# A minibinder against a UreE family protein

The target is a urease accessory protein from Verrucomicrobiota that contains a UreE C-terminal domain, and the sequence shown may be only part of it. The site combines strands, a loop and a short helix, with exposed hydrophobic side chains beside several basic ones.

Target sequence: MHLITTHFHDIPESKTRIPLKIDRRKLAKRRFRATADDGTDFGFDLPHPLKHGTPFHQTDEAVYLIDQAPEPVLRIEIADAEQAALYGWMIGNMHFKAAFESNAILAEDDPAVRQMLERSDIPFEEATAVFQPPSNAAAHHHH

The starting binder has 67 residues and meets the site with its second helix: SKEEKKIIAIIIRAIIKELKKILKELKKSLKSGGKGSFAGMSKDELEDAIEYVEFYIFFLEFELKKL

The two are predicted to dock like this:
């Protein structure tokens, strides 16, 4: 059992990578208990939530990484930055989360979001993805 | 002292035991759709409570090992 209060950035290439599978809701918390795929038990007491792919613990042989579970999303293709800004604003104005890819917006799969997209004649498709929207804390972040 | 650490350990073990009972009841309530000892809590509230109790059990077990 290990208490994790920090993380690191470098993933040693020589070490076996051991995932800790976790859903987005739980990962958003600062304090939680989780078990890695090898059965190693961890407690997290963090100043800020960890992100998918973050290394948080290592031994001589292994490095442990956050493996966020994929979830249902709505995928909306975008043509340019102006369209991305408009669609992102529309989803955010409804108080739903959105994530941004190079040519698409991912939105929460919610009936209200589906209905808005349909009423606005905005094409979308159902998908499964590791959903990483900006947080409200990130939106209020200062230099 | 060694004797103070033994007393603290007994207290910590007793708290862990009570938290494990609470955890079991929370999990039963979640599986039953909010019925039982924690009636009136939503699914999200039950999941949050379970996670809080699981973390505190972990933390107390971690502290116990340091004694």
């Amino acid at each position: 059992m290990h208490l994790i209060t920090t993380h690191f950035h470098d993933i040693p290439e020589s070490k076996t990578r051991i995932p800790l599978k976790i859903d987005r809701r739980k990962l958003a918390k600062r304090r939680f208990r989780a078990t890695a795929d090898d059965g190693t038990d961890f407690g997290f007491d963090l100043p800020h939530p960890l992100k998918h792919g973050t290394p948080f613990h290592q031994t001589d042989e292994a490095v442990y990484l956050i493996d966020q579970a994929p979830e249902p999303v709505l995928r909306i293709e975008i043509a340019d930055a102006e369209q991305a800004a408009l669609y992102g604003w529309m989803i955010g104005n409804m108080h739903f989360k959105a994530a941004f890819e190079s040519n698409a917006i991912l939105a929460e799969d919610d009936p209200a979001v589906r209905q808005m997209l349909e009423r606005s004649d905005i094409p979308f498709e159902e998908a499964t993805a590791v959903f990483q929207p900006p947080s409200n804390a990130a939106a209020h972040h200062h230099h | 002292s060694k004797e103070e650490k033994k007393i603290i350990a007994i207290i910590i073990r007793a708290i862990i035991k009570e938290l494990k009972k609470i955890l079991k009841e929370l999990k039963k309530s979640l599986k039953s759709g909010g019925k039982g000892s924690f009636a009136g809590m939503s699914k999200d509230e039950l999941e949050d409570a379970i996670e809080y109790v699981e973390f505190y059990i972990f933390f107390l077990e971690f502290e116990l090992k340091k004694l």

Every structure and every effect on binding described here is a computed prediction, not a measurement. Each round makes replacements in the parent, the best design so far, and is compared with it.

## The aromatic contacts and the charged patch

What happens if the binder takes E54K and F58I together? E54 only grazes the target's R33, while F58 nestles among the target's M1, H2, L3, R33, D41, F42 and G43. The variant is predicted to bind far more weakly, and no reliable pose emerges. Isoleucine may be too small to stand in for the ring, and lysine may be repelled by R33, but the two effects cannot be separated.

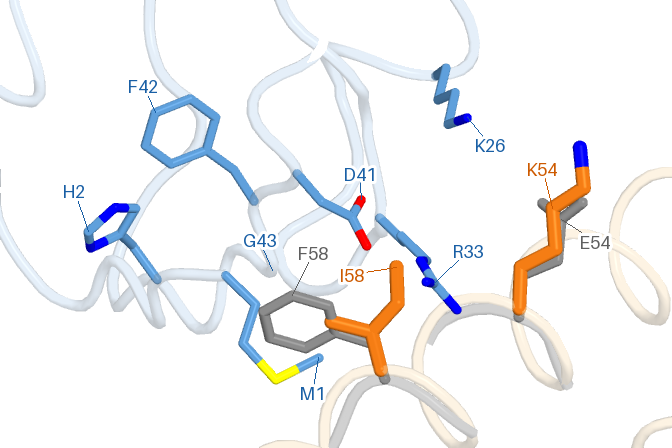
F58I and E54K laid onto the parent's pose near the target's M1, H2, K26, R33 and F42, with old side chains gray, new ones orange and target residues blue. The close-ups each come from a single predicted structure, whose polar contacts are dashed; the text counts only contacts that most of the models share.

Can the charge be reversed with D48R? The binder's D48 forms salt bridges with the target's R25 and K29. The predicted effect is negative, and the binder has no dependable placement. Arginine probably trades two attractions for repulsion, so the starting design remains the parent.

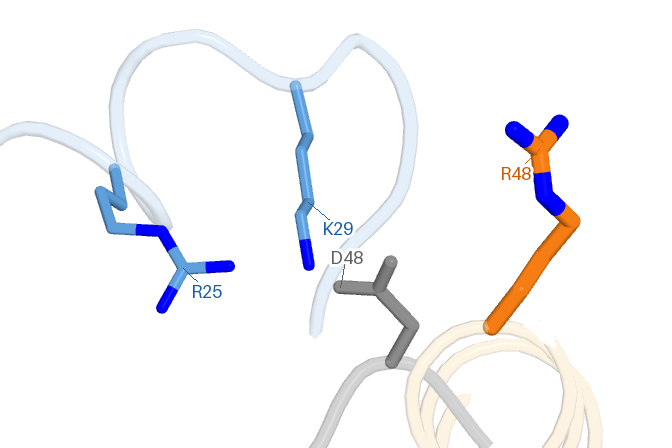
D48R beside the target's R25 and K29.

## Against the target's first residues

What does F59M do, at a binder position with no lasting target contact? This design is predicted to bind far more tightly and becomes the parent. M59 rests against the target's L3, perhaps because a flexible chain can reach where a rigid ring could not. Elsewhere, a backbone hydrogen bond appears between binder E54 and target R33, and binder F55 loses touch with target G43, so a small shift in fit may contribute.

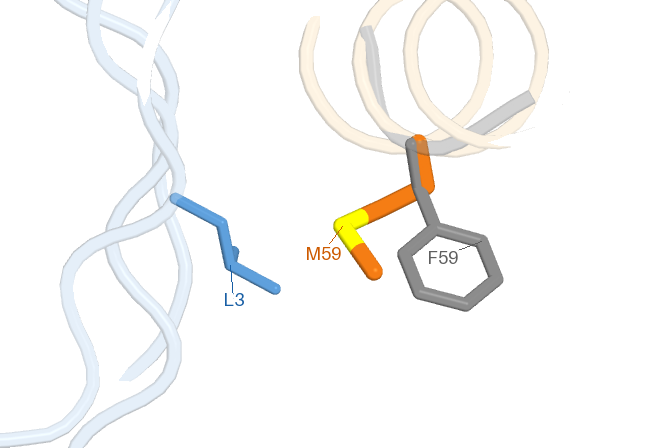
F59M next to the target's L3.

How does F62Y fare, given that the binder's F62 lies against the target's M1 and L3? It is predicted to be harmless, with no gain, and the parent stays. Tyrosine keeps both contacts, suggesting that the ring does the work and the hydroxyl adds little.

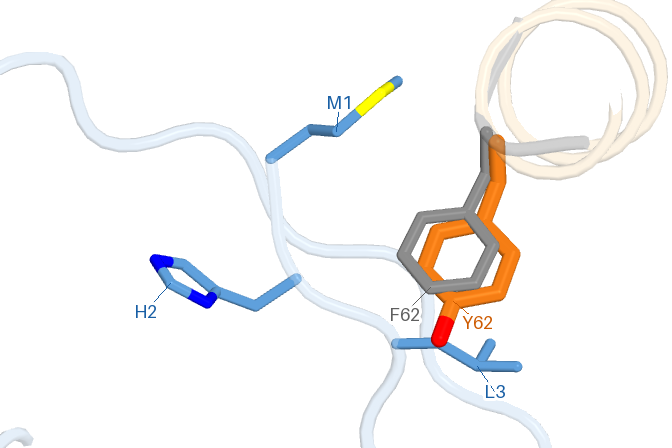
F62Y with the target's M1, H2 and L3.

What if F58I and F62V replace both rings with branched side chains? The binder's F58 spans the target's strands from H2 to G43, and F62 covers M1 and L3. The pair is predicted to be very harmful, leaving no trustworthy pose. Smaller side chains likely leave gaps, and both are less suited to a helix. F58I also featured in the first round, which casts suspicion on it, though it is never tested alone.

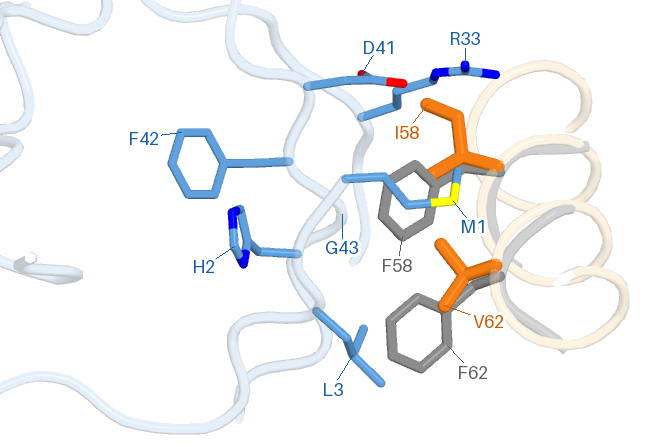
F58I and F62V laid onto the parent's pose, near the target's M1, H2, L3, R33 and F42.

## Around the target's R25

Does shortening an acid with E51D matter? The binder's E51 pairs with the target's R25 and K29 and leans on K26. The predicted effect is positive, and D51 is carried forward. It forms salt bridges with all three basic residues and packs against both lysines. Binder E54 also gains a salt bridge with K26, while losing its backbone hydrogen bond with R33. The shorter acid seems to sit more centrally in the positive cluster.

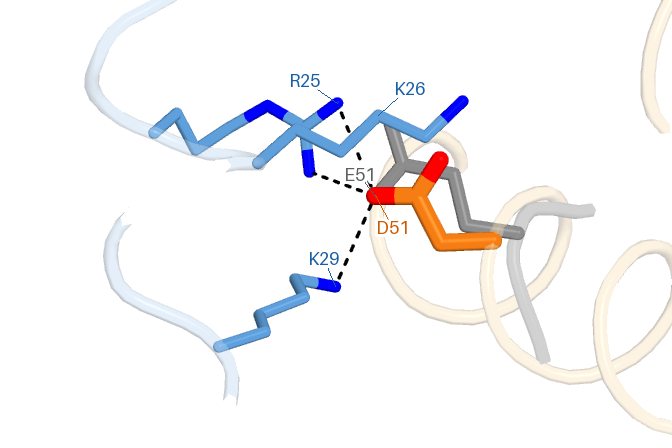
E51D among the target's R25, K26 and K29.

What comes of E47L together with E63K? The binder's E47 both packs against the target's R25 and forms a salt bridge with it, while E63 has no regular contact. The variant is predicted to bind more tightly, and both replacements join the parent. L47 keeps the packing without the salt bridge, and K63 stays clear of the target. Leucine may suit the hydrocarbon stretch of the arginine, or lysine may help the binder's own helix; neither can be credited alone.

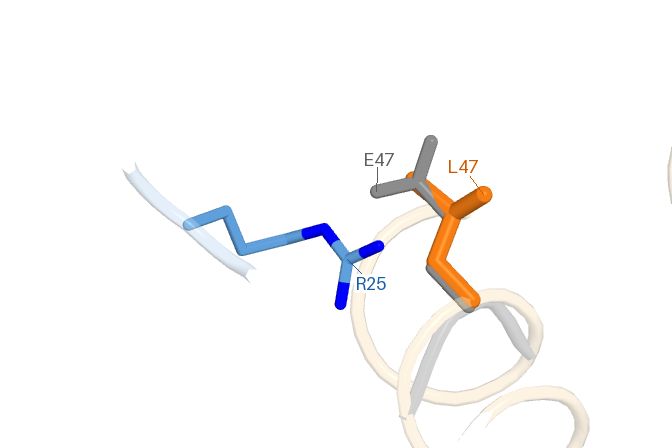
E47L against the target's R25.

## Position 62 and the binder's loop

Does F62Y behave differently in this new parent, where F62 still touches the target's M1 and L3? Predicted binding is essentially unchanged. Y62 makes the same contacts, again suggesting that either ring will serve, and phenylalanine stays.

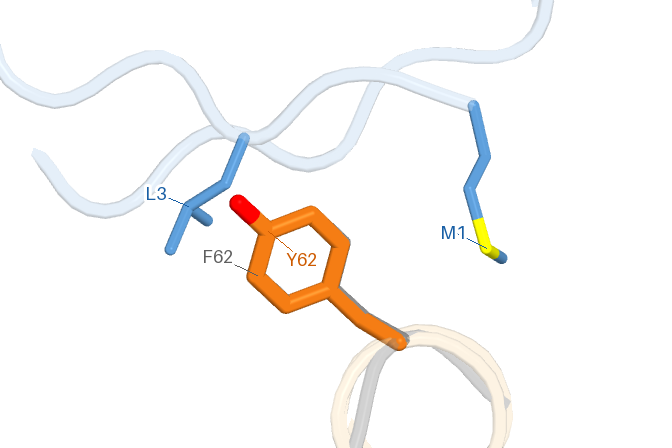
F62Y beside the target's M1 and L3.

What about combining A39G with F62Y? A39 lies in the binder's loop without a stable target contact, and F62 meets the target's M1 and L3. The predicted effect is neutral, so neither is kept. G39 makes no steady contact either, and Y62 preserves the existing packing.

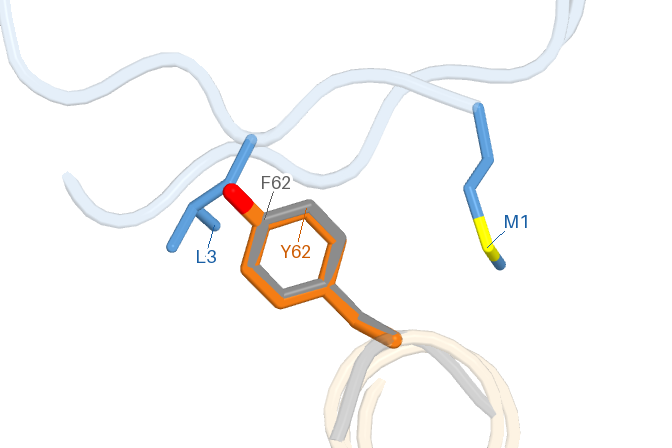
F62Y, from the pair with A39G, near the target's M1 and L3.

And A39G alone, where the alanine has no target partner? It is predicted to be harmless but brings no advantage. Glycine also stays off the target, and the loop apparently tolerates the added flexibility.

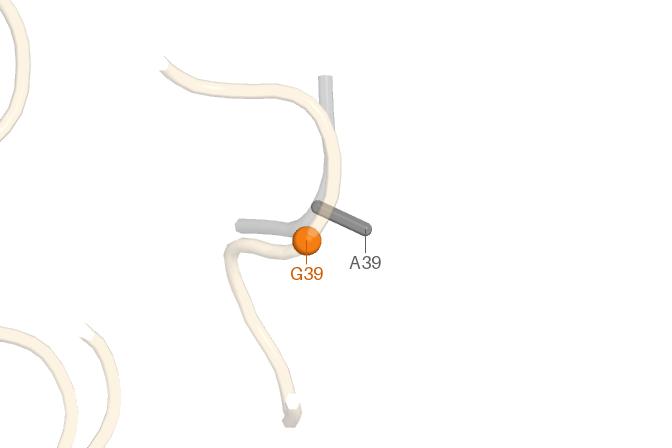
A39G, with no target residue near enough to draw.

Do S42T in the binder's loop and L60Y in its second helix make a difference? Neither original residue holds on to the target. Predicted binding stays about level, and the parent is retained. The new side chains also lack steady contacts, and although binder F62 now reaches the target's H2, this brings no evident benefit.

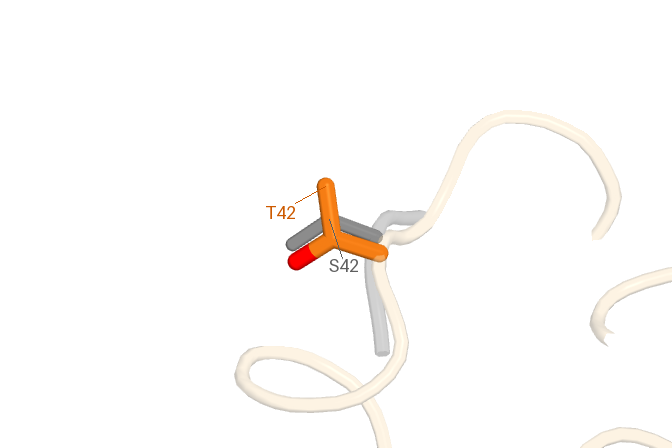
S42T, from the pair with L60Y, with no target residue close enough to show.

## Along the binder's helices

What follows from D51K with K65Q? The binder's D51 bridges the target's R25, K26 and K29, and K65 rests on the target's M1. This variant is predicted to bind much more weakly and has no credible pose. A lysine facing three positive charges is the likelier cause, consistent with D48R, but a contribution from K65Q cannot be excluded.

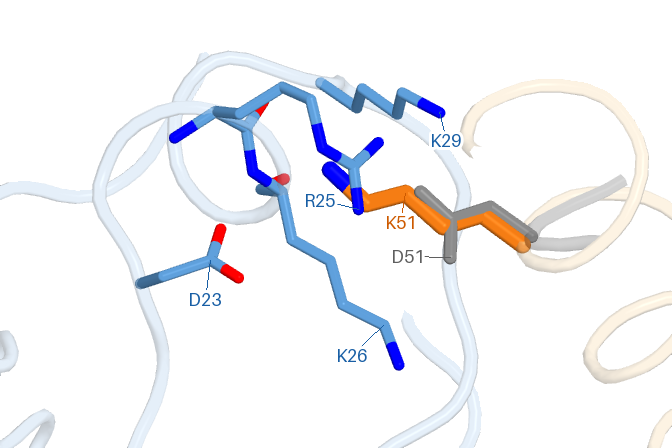
D51K, from the pair with K65Q, laid onto the parent's pose near the target's D23, R25, K26 and K29.

Does the first helix respond to I12L? The binder's I12 makes no persistent contact with the target. The predicted effect is negligible, and isoleucine stays. L12 likewise remains outside the interface. Binder F62 picks up the target's H2, a distant change that the contacts do not explain.

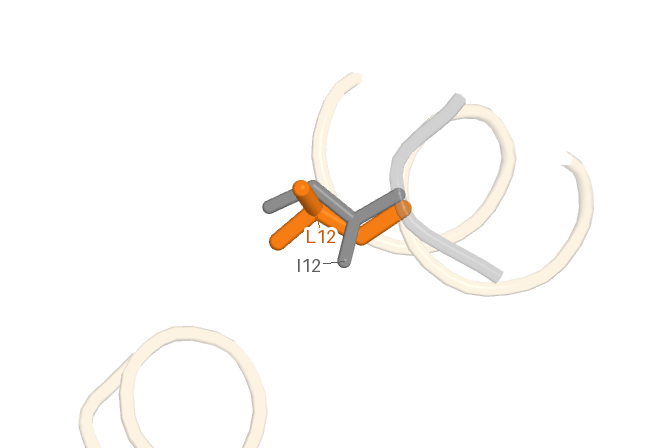
I12L, with no target residue within drawing range.

What does a larger ring do in F55W? The binder's F55 sits against the target's R31 and F32. The variant is predicted to bind about as tightly as the parent and is not adopted. W55 keeps both contacts, reaches the target's D45 and forms a hydrogen bond with the backbone of its F44. There seems to be room for tryptophan, but added contacts need not improve a design.

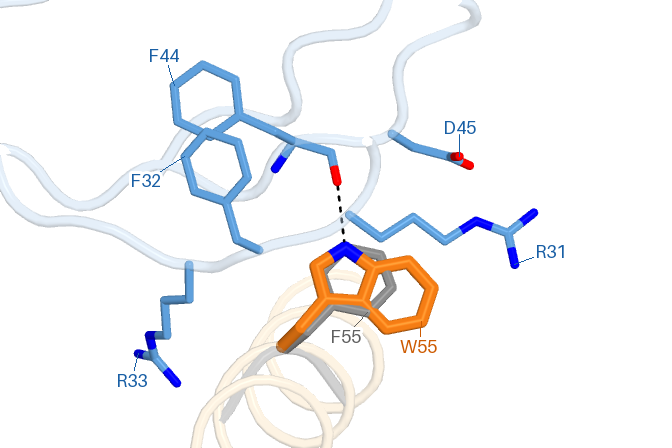
F55W among the target's R31, F32, R33, F44 and D45.

## The loop and the second helix

How does S37K combine with F62Y? The binder's S37 is a loop residue with no settled target contact, while F62 covers the target's M1 and L3. The pair is predicted to be neither helpful nor harmful, and the parent stands. K37 finds no partner, and Y62 again reproduces the contacts of phenylalanine.

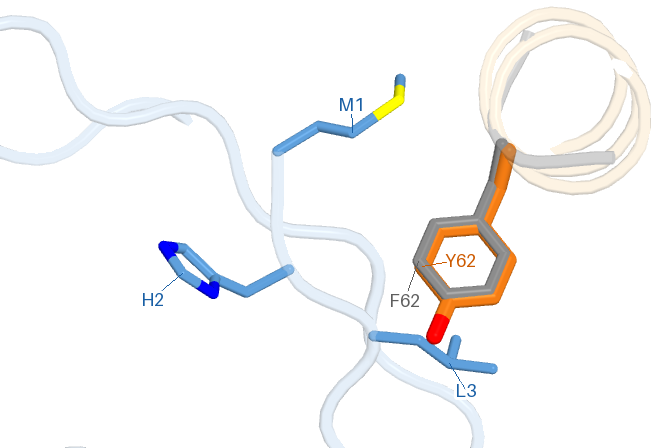
F62Y, from the pair with S37K, near the target's M1, H2 and L3.

What does L60Y do by itself, given that the binder's L60 does not engage the target? Predicted binding hardly moves, and leucine is kept. Y60 gains no lasting contact, probably because this position faces away from the site.

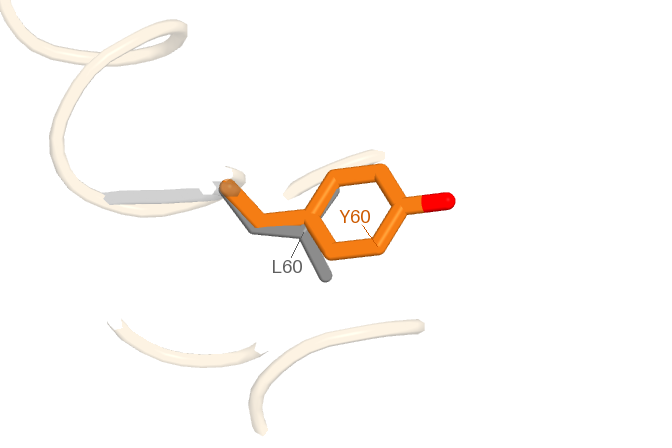
L60Y, with no target residue near enough to appear.

Does S37K alone matter, when the serine has no regular hold on the target? The predicted effect is neutral, so it is not carried forward. K37 makes no stable contact, and its charge is presumably too remote to count.

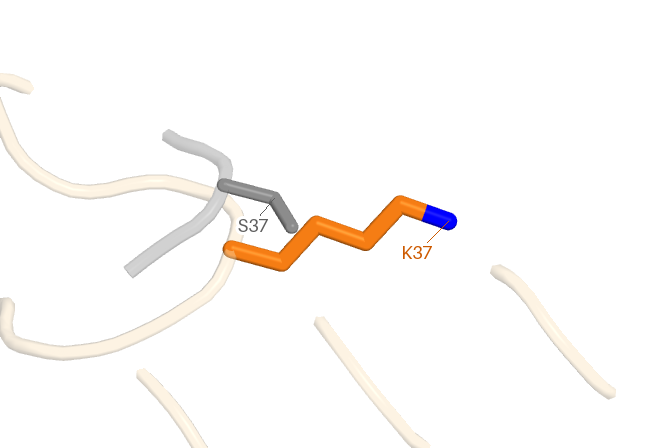
S37K, with no target residue close enough to draw.

And F38Y, at another binder loop position without a consistent target contact? It is predicted to be harmless, with no improvement, leaving the parent in place. Y38 also stays out of the interface, so its hydroxyl likely has nothing on the target to pair with.

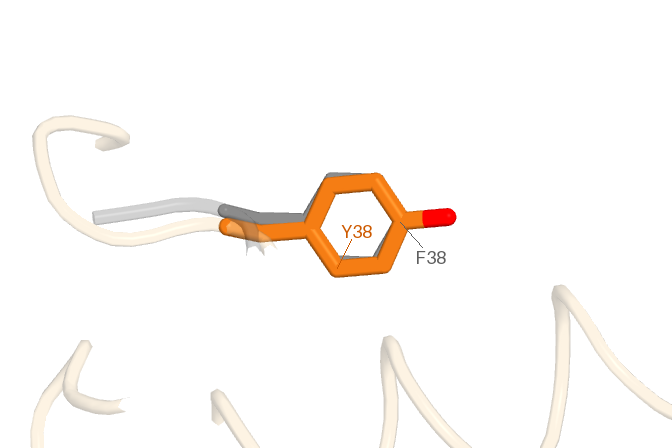
F38Y, with no target residue in range to show.

## The whole interface

The best design carries E47L, E51D, F59M and E63K. It has a confidently modelled interface and is predicted to bind far more tightly than the starting design.

Its sequence: SKEEKKIIAIIIRAIIKELKKILKELKKSLKSGGKGSFAGMSKDELLDAIDYVEFYIFMLEFKLKKL

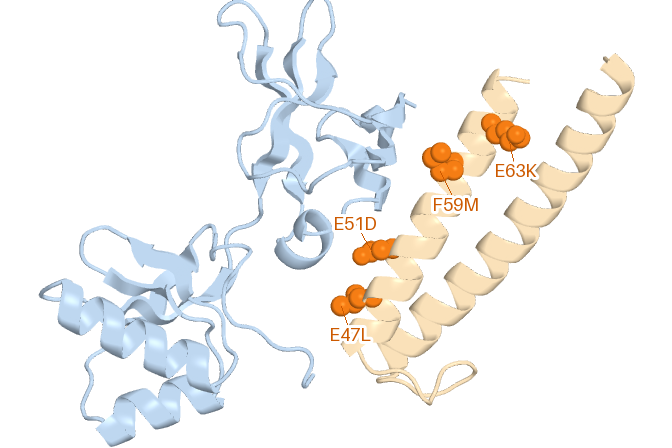
The final complex, with the target pale blue, the binder pale orange and the side chains that differ from the start as orange spheres.

The predictions favor one helix with an acidic stretch followed by a hydrophobic one. Binder positions 48 and 51 should offer acids to the target's basic cluster of R25, K26 and K29, with aspartate preferred to glutamate at 51 and E54 adding a salt bridge to K26. Leucine at 47, against the target's R25, is favored in company with K63.

Further along, the models keep phenylalanine at 58, the most widely connected residue, and prefer methionine to phenylalanine at 59, against the target's L3. Position 55 accepts phenylalanine or tryptophan, and position 62 phenylalanine or tyrosine. The binder's E61 and K65 also rest on the target's M1, and E61 pairs with its R33 while lying near the like charge of its D41.

The predictions argue against positive charges facing the basic cluster and against shrinking the rings at 58 and 62, although most of that evidence comes from paired replacements. The changes tried in the loop, in the first helix and at position 60 offer no predicted gain.